# Fitting a minibinder to a DUF1488 protein

The target is a DUF1488 domain-containing protein from Rhodopseudomonas: MALTSGKFRSYDCDRSVVLFSMMDDDTEIDCAVSTTAMDALEGAARTPANQREPQFMRLRASIEALAAQKFLKSELEGHPAGIILRSIDVRK

The starting design is a minibinder of 93 residues: DEELLRILQRFYPRFLERLNESKGNKEEVRYERISFSEQVINSFAFYGLSEEIKKYLKSFKKALYSLKNKTDFSEKEYFSLFERLLEVVEKEV

Folding the sequences together gives this model.
């Protein structure tokens, strides 16, 4: 089963992630992507907090593809269970 | 929850393996410590934060900023921080 696009949610500075969602048919799946992972994907050294949403939008296709891969492997975490993309996930 | 503890404990051996592989390269060691710190912090994305956990996450973020900007932390101080975080997570299961 393939995930489809959901929506951008927020930047969570305490946990150093951007929160977003993806859809598994009618089910909204909670997702997070590490800010360090996003910086690595586009070769940025540092990204200000107010640029995290535009950064996510630039990288959205890549981020969503990686989230879909983790979903296929059933690598979910938390309560409720969601997908966390970390720097290790983008380095291959 | 035991799931969170298991996840954090899974990252530690992988981190040690990569750290050993980076032995002799200060920049790679610094990168691995930065990566591990972010992995720990990110793992709380879908969990509530108690005040005690928030305290340790702040310390991890401070360590992360220090590593990015200046100097390596001592290995003992850094791992002590992680061990104490695990104790709090285990207690709050």
């Amino acid at each position: 089963m393939a995930l489809t696009s959901g929506k951008f949610r927020s930047y969570d500075c305490d946990r150093s992630v951007v929160l977003f969602s993806m859809m598994d048919d009618d089910t909204e799946i909670d997702c997070a992507v590490s800010t360090t992972a996003m910086d690595a994907l586009e070769g940025a050294a540092r990204t200000p907090a107010n640029q995290r949403e535009p950064q996510f939008m630039r990288l959205r296709a890549s981020i969503e593809a990686l989230a879909a891969q983790k979903f296929l492997k059933s690598e979910l975490e938390g309560h409720p269970a969601g997908i966390i993309l970390r720097s290790i996930d983008v380095r291959k | 929850d035991e799931e969170l503890l298991r996840i954090l404990q899974r990252f530690y051996p992988r981190f040690l393996e990569r750290l050993n592989e980076s032995k002799g390269n200060k920049e790679e060691v610094r990168y691995e410590r930065i990566s591990f710190s972010e992995q720990v912090i990110n793992s709380f994305a879908f969990y509530g934060l108690s005040e005690e956990i928030k305290k340790y996450l702040k310390s991890f973020k401070k360590a992360l900023y220090s590593l990015k900007n200046k100097t390596d932390f001592s290995e003992k101080e850094y791992f002590s921080l992680f061990e104490r975080l695990l104790e709090v997570v285990e207690k709050e299961v």

The site centres on the target's strands, including V17, A32, S34 and I84. Around them lie helical T36 and loops bearing R15, R46, H79 and R86. The binder lays helix 2 against the strands, while F46 and Y47 in the following loop meet the target around G78 and H79. Binder helices 1 and 3 touch the edges.

Nothing here is measured: the structures are predicted, and each effect is called from a computed score for the interface. Every mutant is made from, and compared with, the best design so far, called the template.

## Helix 2 and its flanking helices

The first mutant combines N42T in helix 2 with N69D in helix 3, and it scores above the starting design. N42 hydrogen-bonds to target S34 and the backbone of R15 and S16. Threonine gives up those bonds, stays against target V17 and S34, and bonds to R86 instead. D69 forms a salt bridge with target R46, where the neutral asparagine has no lasting partner. Either swap could be responsible, and both enter the template.

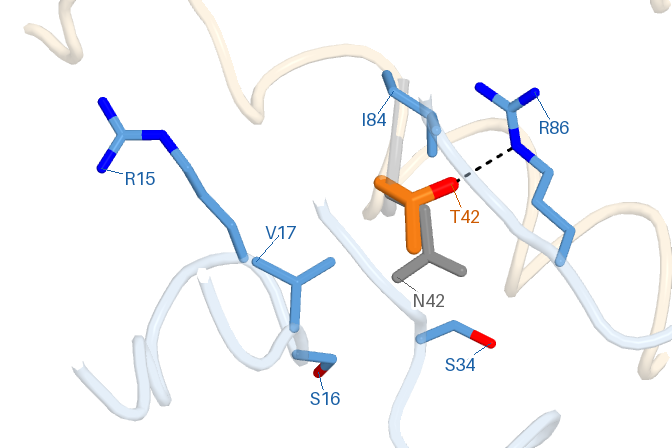
Binder swap N42T, with the old side chain gray, the new one orange, and target residues including V17, S34 and R86 blue. Each close-up shows one of several predicted models, with close polar atoms joined by dashes; only those that persist from model to model count as bonds in the text.

F11I, alone in helix 1, is predicted to be beneficial. The phenylalanine only grazes target R86, and isoleucine makes no persistent contact. Binder S43 also loses its hydrogen bond to R86, so the contacts do not explain the gain. I11 is carried forward.

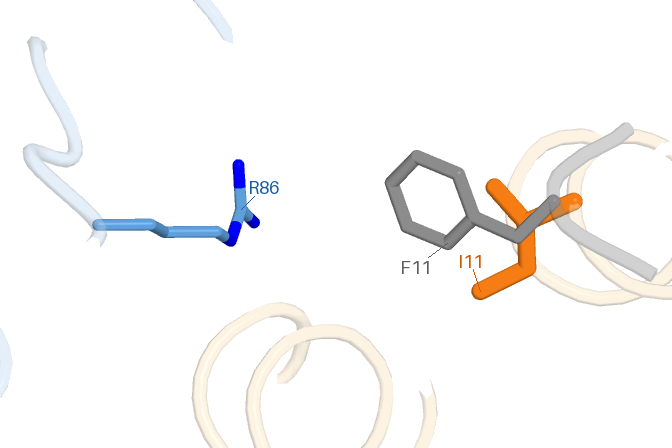
Binder swap F11I, shown with target R86.

With G48M and D69E, computed binding goes down. Loop position 48 merely brushes target R15 as either residue, and E69 keeps the salt bridge to target R46. The longer acid may fit less well, or the loop may miss glycine's flexibility, but the contacts settle neither idea. The template stands.

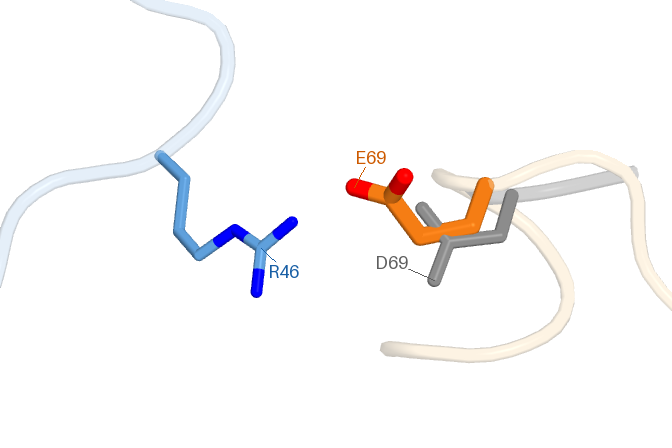
Binder swap D69E beside target R46.

The helix 3 pair K54D and K68S scores far below the template. K54 lies at the fringe of target D14, and K68 hydrogen-bonds to target T36. The mutant cannot be placed reliably, so its contacts are unknown. Plausibly, aspartate repels D14 and serine is too short to reach T36. Both lysines stay.

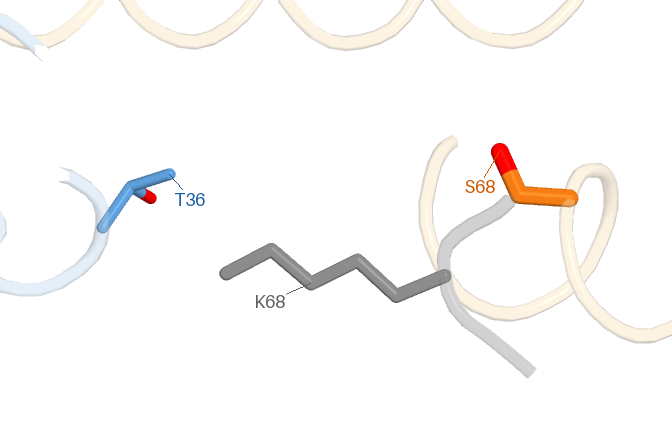
Binder swap K68S near target T36, with the mutant laid onto the template's pose.

## The strands and the R15 loop

T42N with L49I is inferior by the score. The restored asparagine recovers its bonds to target R15, S16 and S34 but loses the one to R86. Loop residue 49 rests against target R15 as either leucine or isoleucine. The larger change in contacts is at position 42, although this pair alone cannot assign blame. The mutant is dropped.

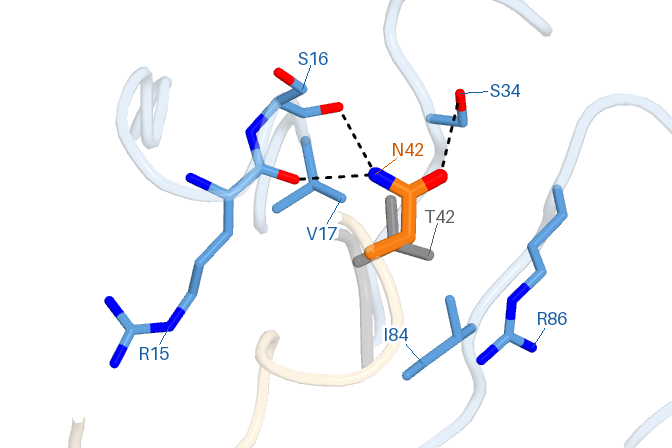
Binder swap T42N among target R15, S16, V17, S34 and R86.

Pairing D1S with T42N is also predicted to weaken binding. Residue 1 only skims target H79 before and after, while N42 makes the same exchange of partners. Binder S43 picks up a bond to target R86 without rescuing the mutant. The shared swap suggests that compact, branched threonine suits this spot better than asparagine, despite the amide's richer hydrogen bonding. The template keeps T42.

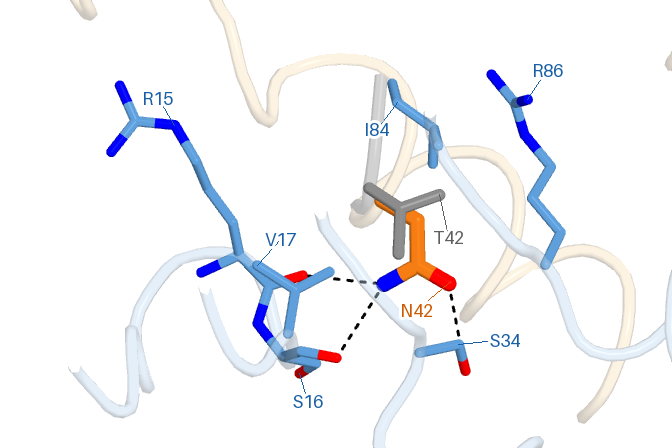
Binder swap T42N in this mutant, with target S16, V17, S34 and R86.

I41V and A45E together are predicted to be strongly deleterious. In the template, these helix 2 residues lie against target R15 and I84, respectively. The shorter valine loses its contact, and glutamate leaves I84 for R15. The binder shifts, breaking the backbone hydrogen bond from its F44 to target R15. A charged group probably fits poorly where alanine meets hydrophobic I84, though the valine may share the cost. Neither is kept.

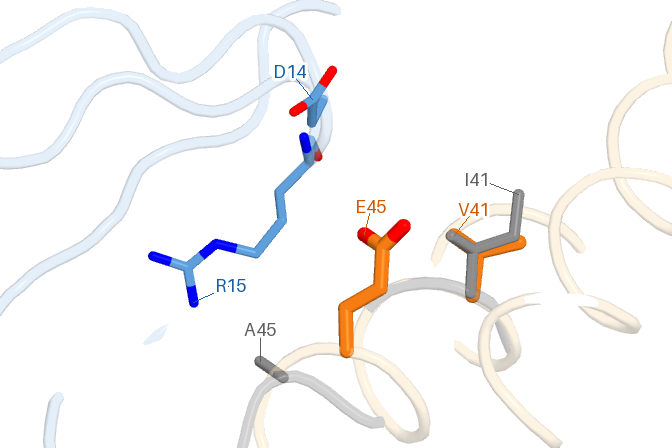
Binder swaps A45E and I41V near target D14 and R15, with the old binder laid onto the new pose.

Computed binding falls steeply for F46I with L57V, and the mutant has no dependable pose. F46 normally nestles among target D30, C31, A32, G78, G82 and I84, with its backbone bonded to that of H79. L57, in helix 3, hardly reaches target D14. Losing the broad aromatic ring is the likelier cause, since isoleucine cannot cover the same surface, but the swaps are not separated. The template is unchanged.

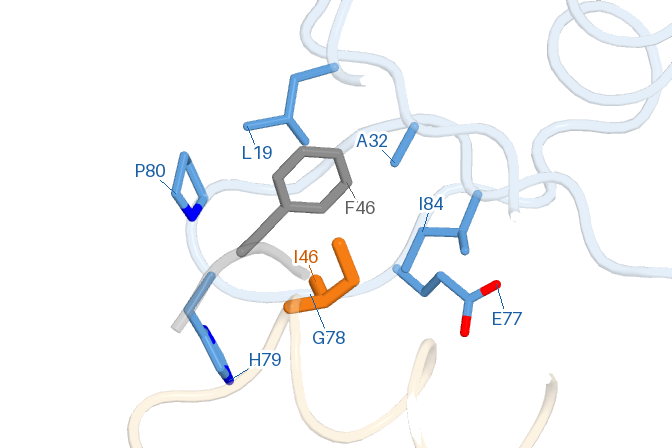
Binder swap F46I, with target residues including A32, G78, H79 and I84.

D1S and L49I, now combined with each other, are superior by the score. S1 lets go of the faint contact with target H79, and I49 stays against target R15. Elsewhere, binder F44 settles against R15 and binder K54 gains a salt bridge to target D14, so a closer fit to this loop may explain the gain. Both swaps join the template. Their success together adds to the suspicion that T42N causes the earlier losses.

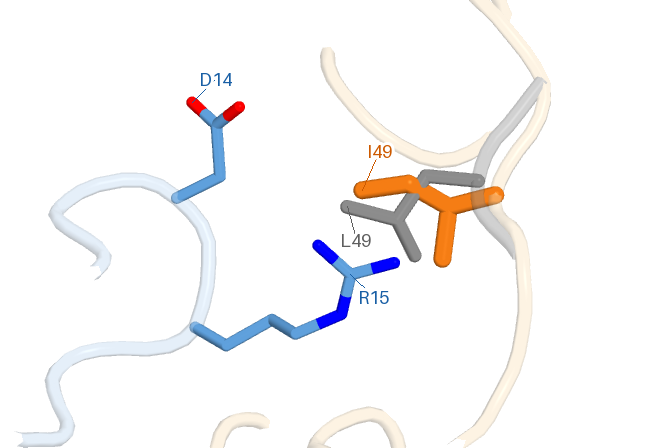
Binder swap L49I beside target D14 and R15.

## The H79 loop and the rim

E3D with Y65R is predicted to strengthen binding. In helix 1, the shorter aspartate preserves the hydrogen bond to target H79 and adds close packing with it. In helix 3, arginine lies against target R46 as tyrosine does, but brings like charges together. Arginines can stack, and binder D69, which pairs with R46, may offset the repulsion. Both swaps are adopted, with their separate effects unknown.

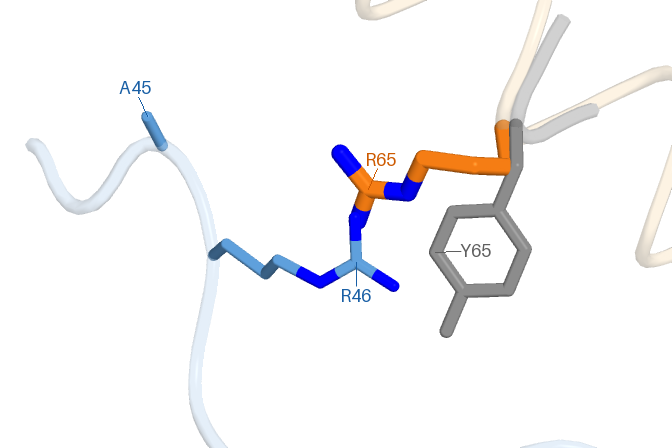
Binder swap Y65R next to target A45 and R46.

The mutant carrying Y47A and L64H is far inferior by the score. Y47 rests on target G78 and H79 while its backbone hydrogen-bonds to target R15, and alanine holds none of these contacts here. H64, in helix 3, loses leucine's glancing touch on target T36. The binder moves, and its E38 parts from target S34 and R86. Removing the ring may loosen an anchor, though histidine could contribute. Both swaps are discarded.

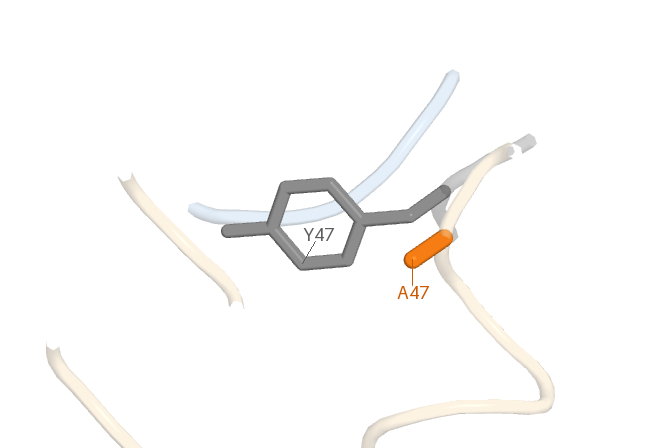
Binder swap Y47A, with the old binder laid onto the new pose.

S37T plus G48E is predicted to be neutral. Position 37 in helix 2 has no regular target partner as either residue. E48, like glycine, only brushes target R15, and the opposite charges form no salt bridge. Glycine therefore seems dispensable at 48, which hints that the earlier G48M and D69E loss has a cause other than flexibility. The template stays as it is.

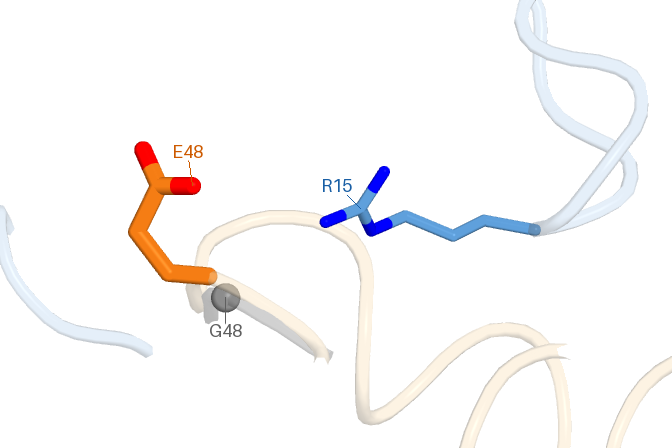
Binder swap G48E near target R15.

When S43I accompanies Y47A, computed binding drops sharply. S43, in helix 2, makes only marginal contact with target E77 and R86, whereas Y47 covers target G78 and H79. No trustworthy pose emerges for the mutant, so either added bulk at 43 or the missing ring could be at fault. The pair is rejected.

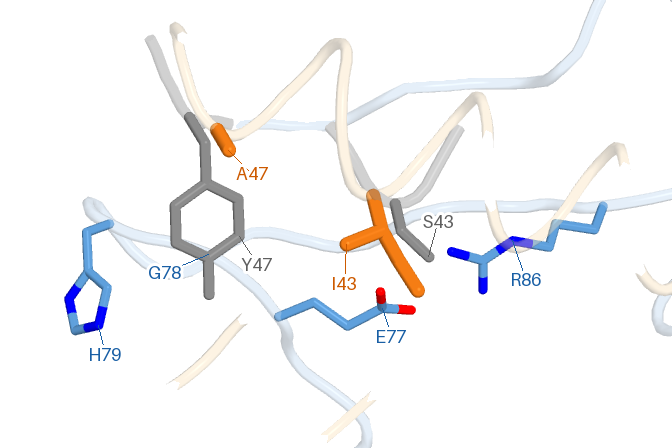
Binder swaps Y47A and S43I with target E77, G78, H79 and R86, the mutant laid onto the template's pose.

Y47A with K68M scores below the template. A47 retains the backbone bond to target R15 but no longer covers G78 and H79. Neighbouring binder F46 also lets go of those residues and picks up target L19 and I83. Methionine, lacking lysine's amino group, loses the hydrogen bond to target T36 along with the packing there. Either loss could matter, and neither swap is retained.

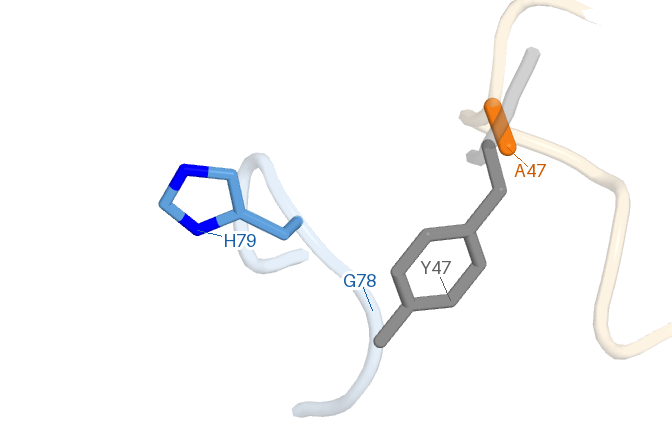
Binder swap Y47A beside target G78 and H79.

On its own, S43I scores about level with the template. Isoleucine lightly touches target E77, I84 and R86, while binder A45 and F46 lose contact with target I84 and A32, respectively. The swap is not adopted, but it is a useful control: its neutrality points to Y47A as the main cause of the steep fall when the two are combined.

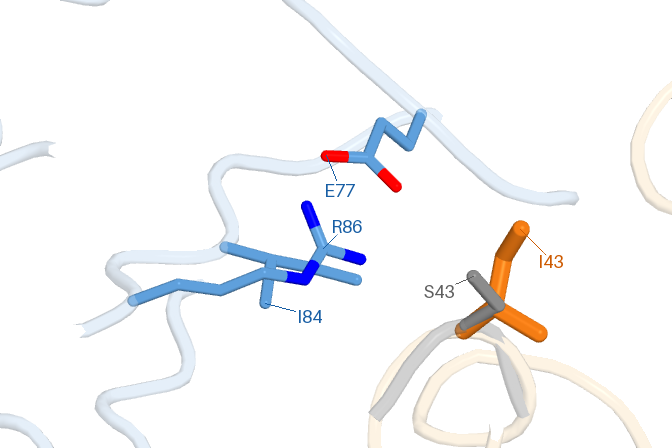
Binder swap S43I among target E77, I84 and R86.

Combining D3E with Y47A is predicted to weaken binding greatly. D3 bonds to and lies against target H79, whereas E3 here only skims G78 and H79. A47 keeps its backbone bond to target R15, but the ring's packing is gone, and binder F46 again trades target G78 and H79 for L19 and I83. E3 does bond to H79 in earlier templates containing Y47, so the tyrosine may help hold this whole region together. The mutant is set aside.

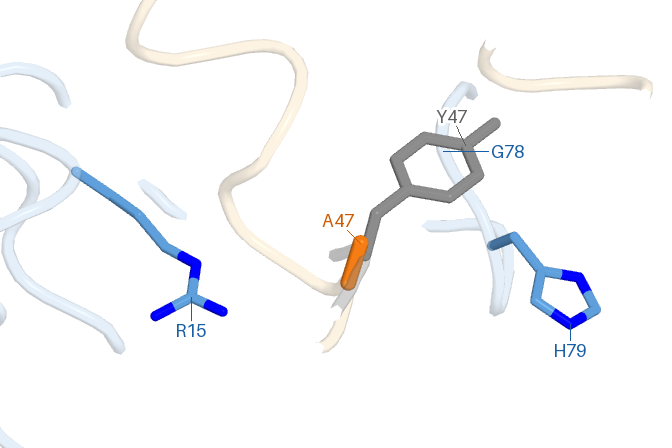
Binder swap Y47A with target R15, G78 and H79.

## The whole interface

The best design carries D1S, E3D, F11I, N42T, L49I, Y65R and N69D. It scores far above the start, and its interface is predicted with confidence.

Its sequence is: SEDLLRILQRIYPRFLERLNESKGNKEEVRYERISFSEQVITSFAFYGISEEIKKYLKSFKKALRSLKDKTDFSEKEYFSLFERLLEVVEKEV

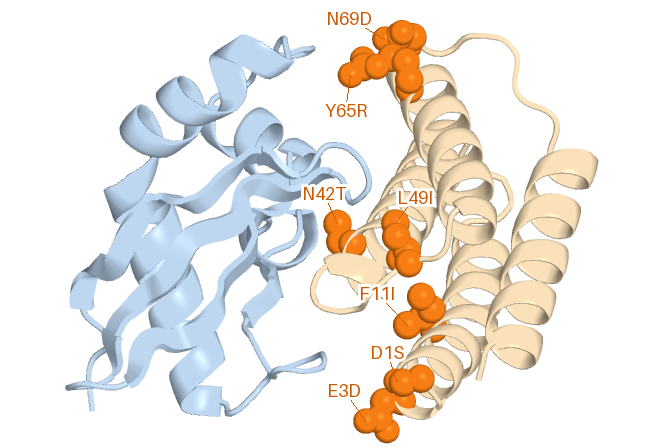
The final complex, with the target pale blue, the binder pale orange and side chains that differ from the start as orange spheres.

At the centre, the predictions favor aromatic side chains at binder positions 46 and 47: phenylalanine between the target's strands and H79 loop, and tyrosine over G78 and H79. In helix 2, they favor threonine at 42 against target V17 and S34, and a small nonpolar residue at 45 against I84. The best design also packs binder I41, F44 and I49 around target R15, and uses E38 to hydrogen-bond to target S34 and S87.

At the rim, the favored side chains are polar or charged. Binder D3 meets target H79, K54 pairs with target D14, K68 reaches target T36, and D69 and R65 meet target R46.

Most of this evidence comes from paired swaps, so individual preferences remain inferences. The predictions argue most consistently against cutting Y47 down to alanine or returning asparagine to position 42. They also caution against removing the ring at 46, placing an acid at 45 or 54, and giving up the lysine at 68.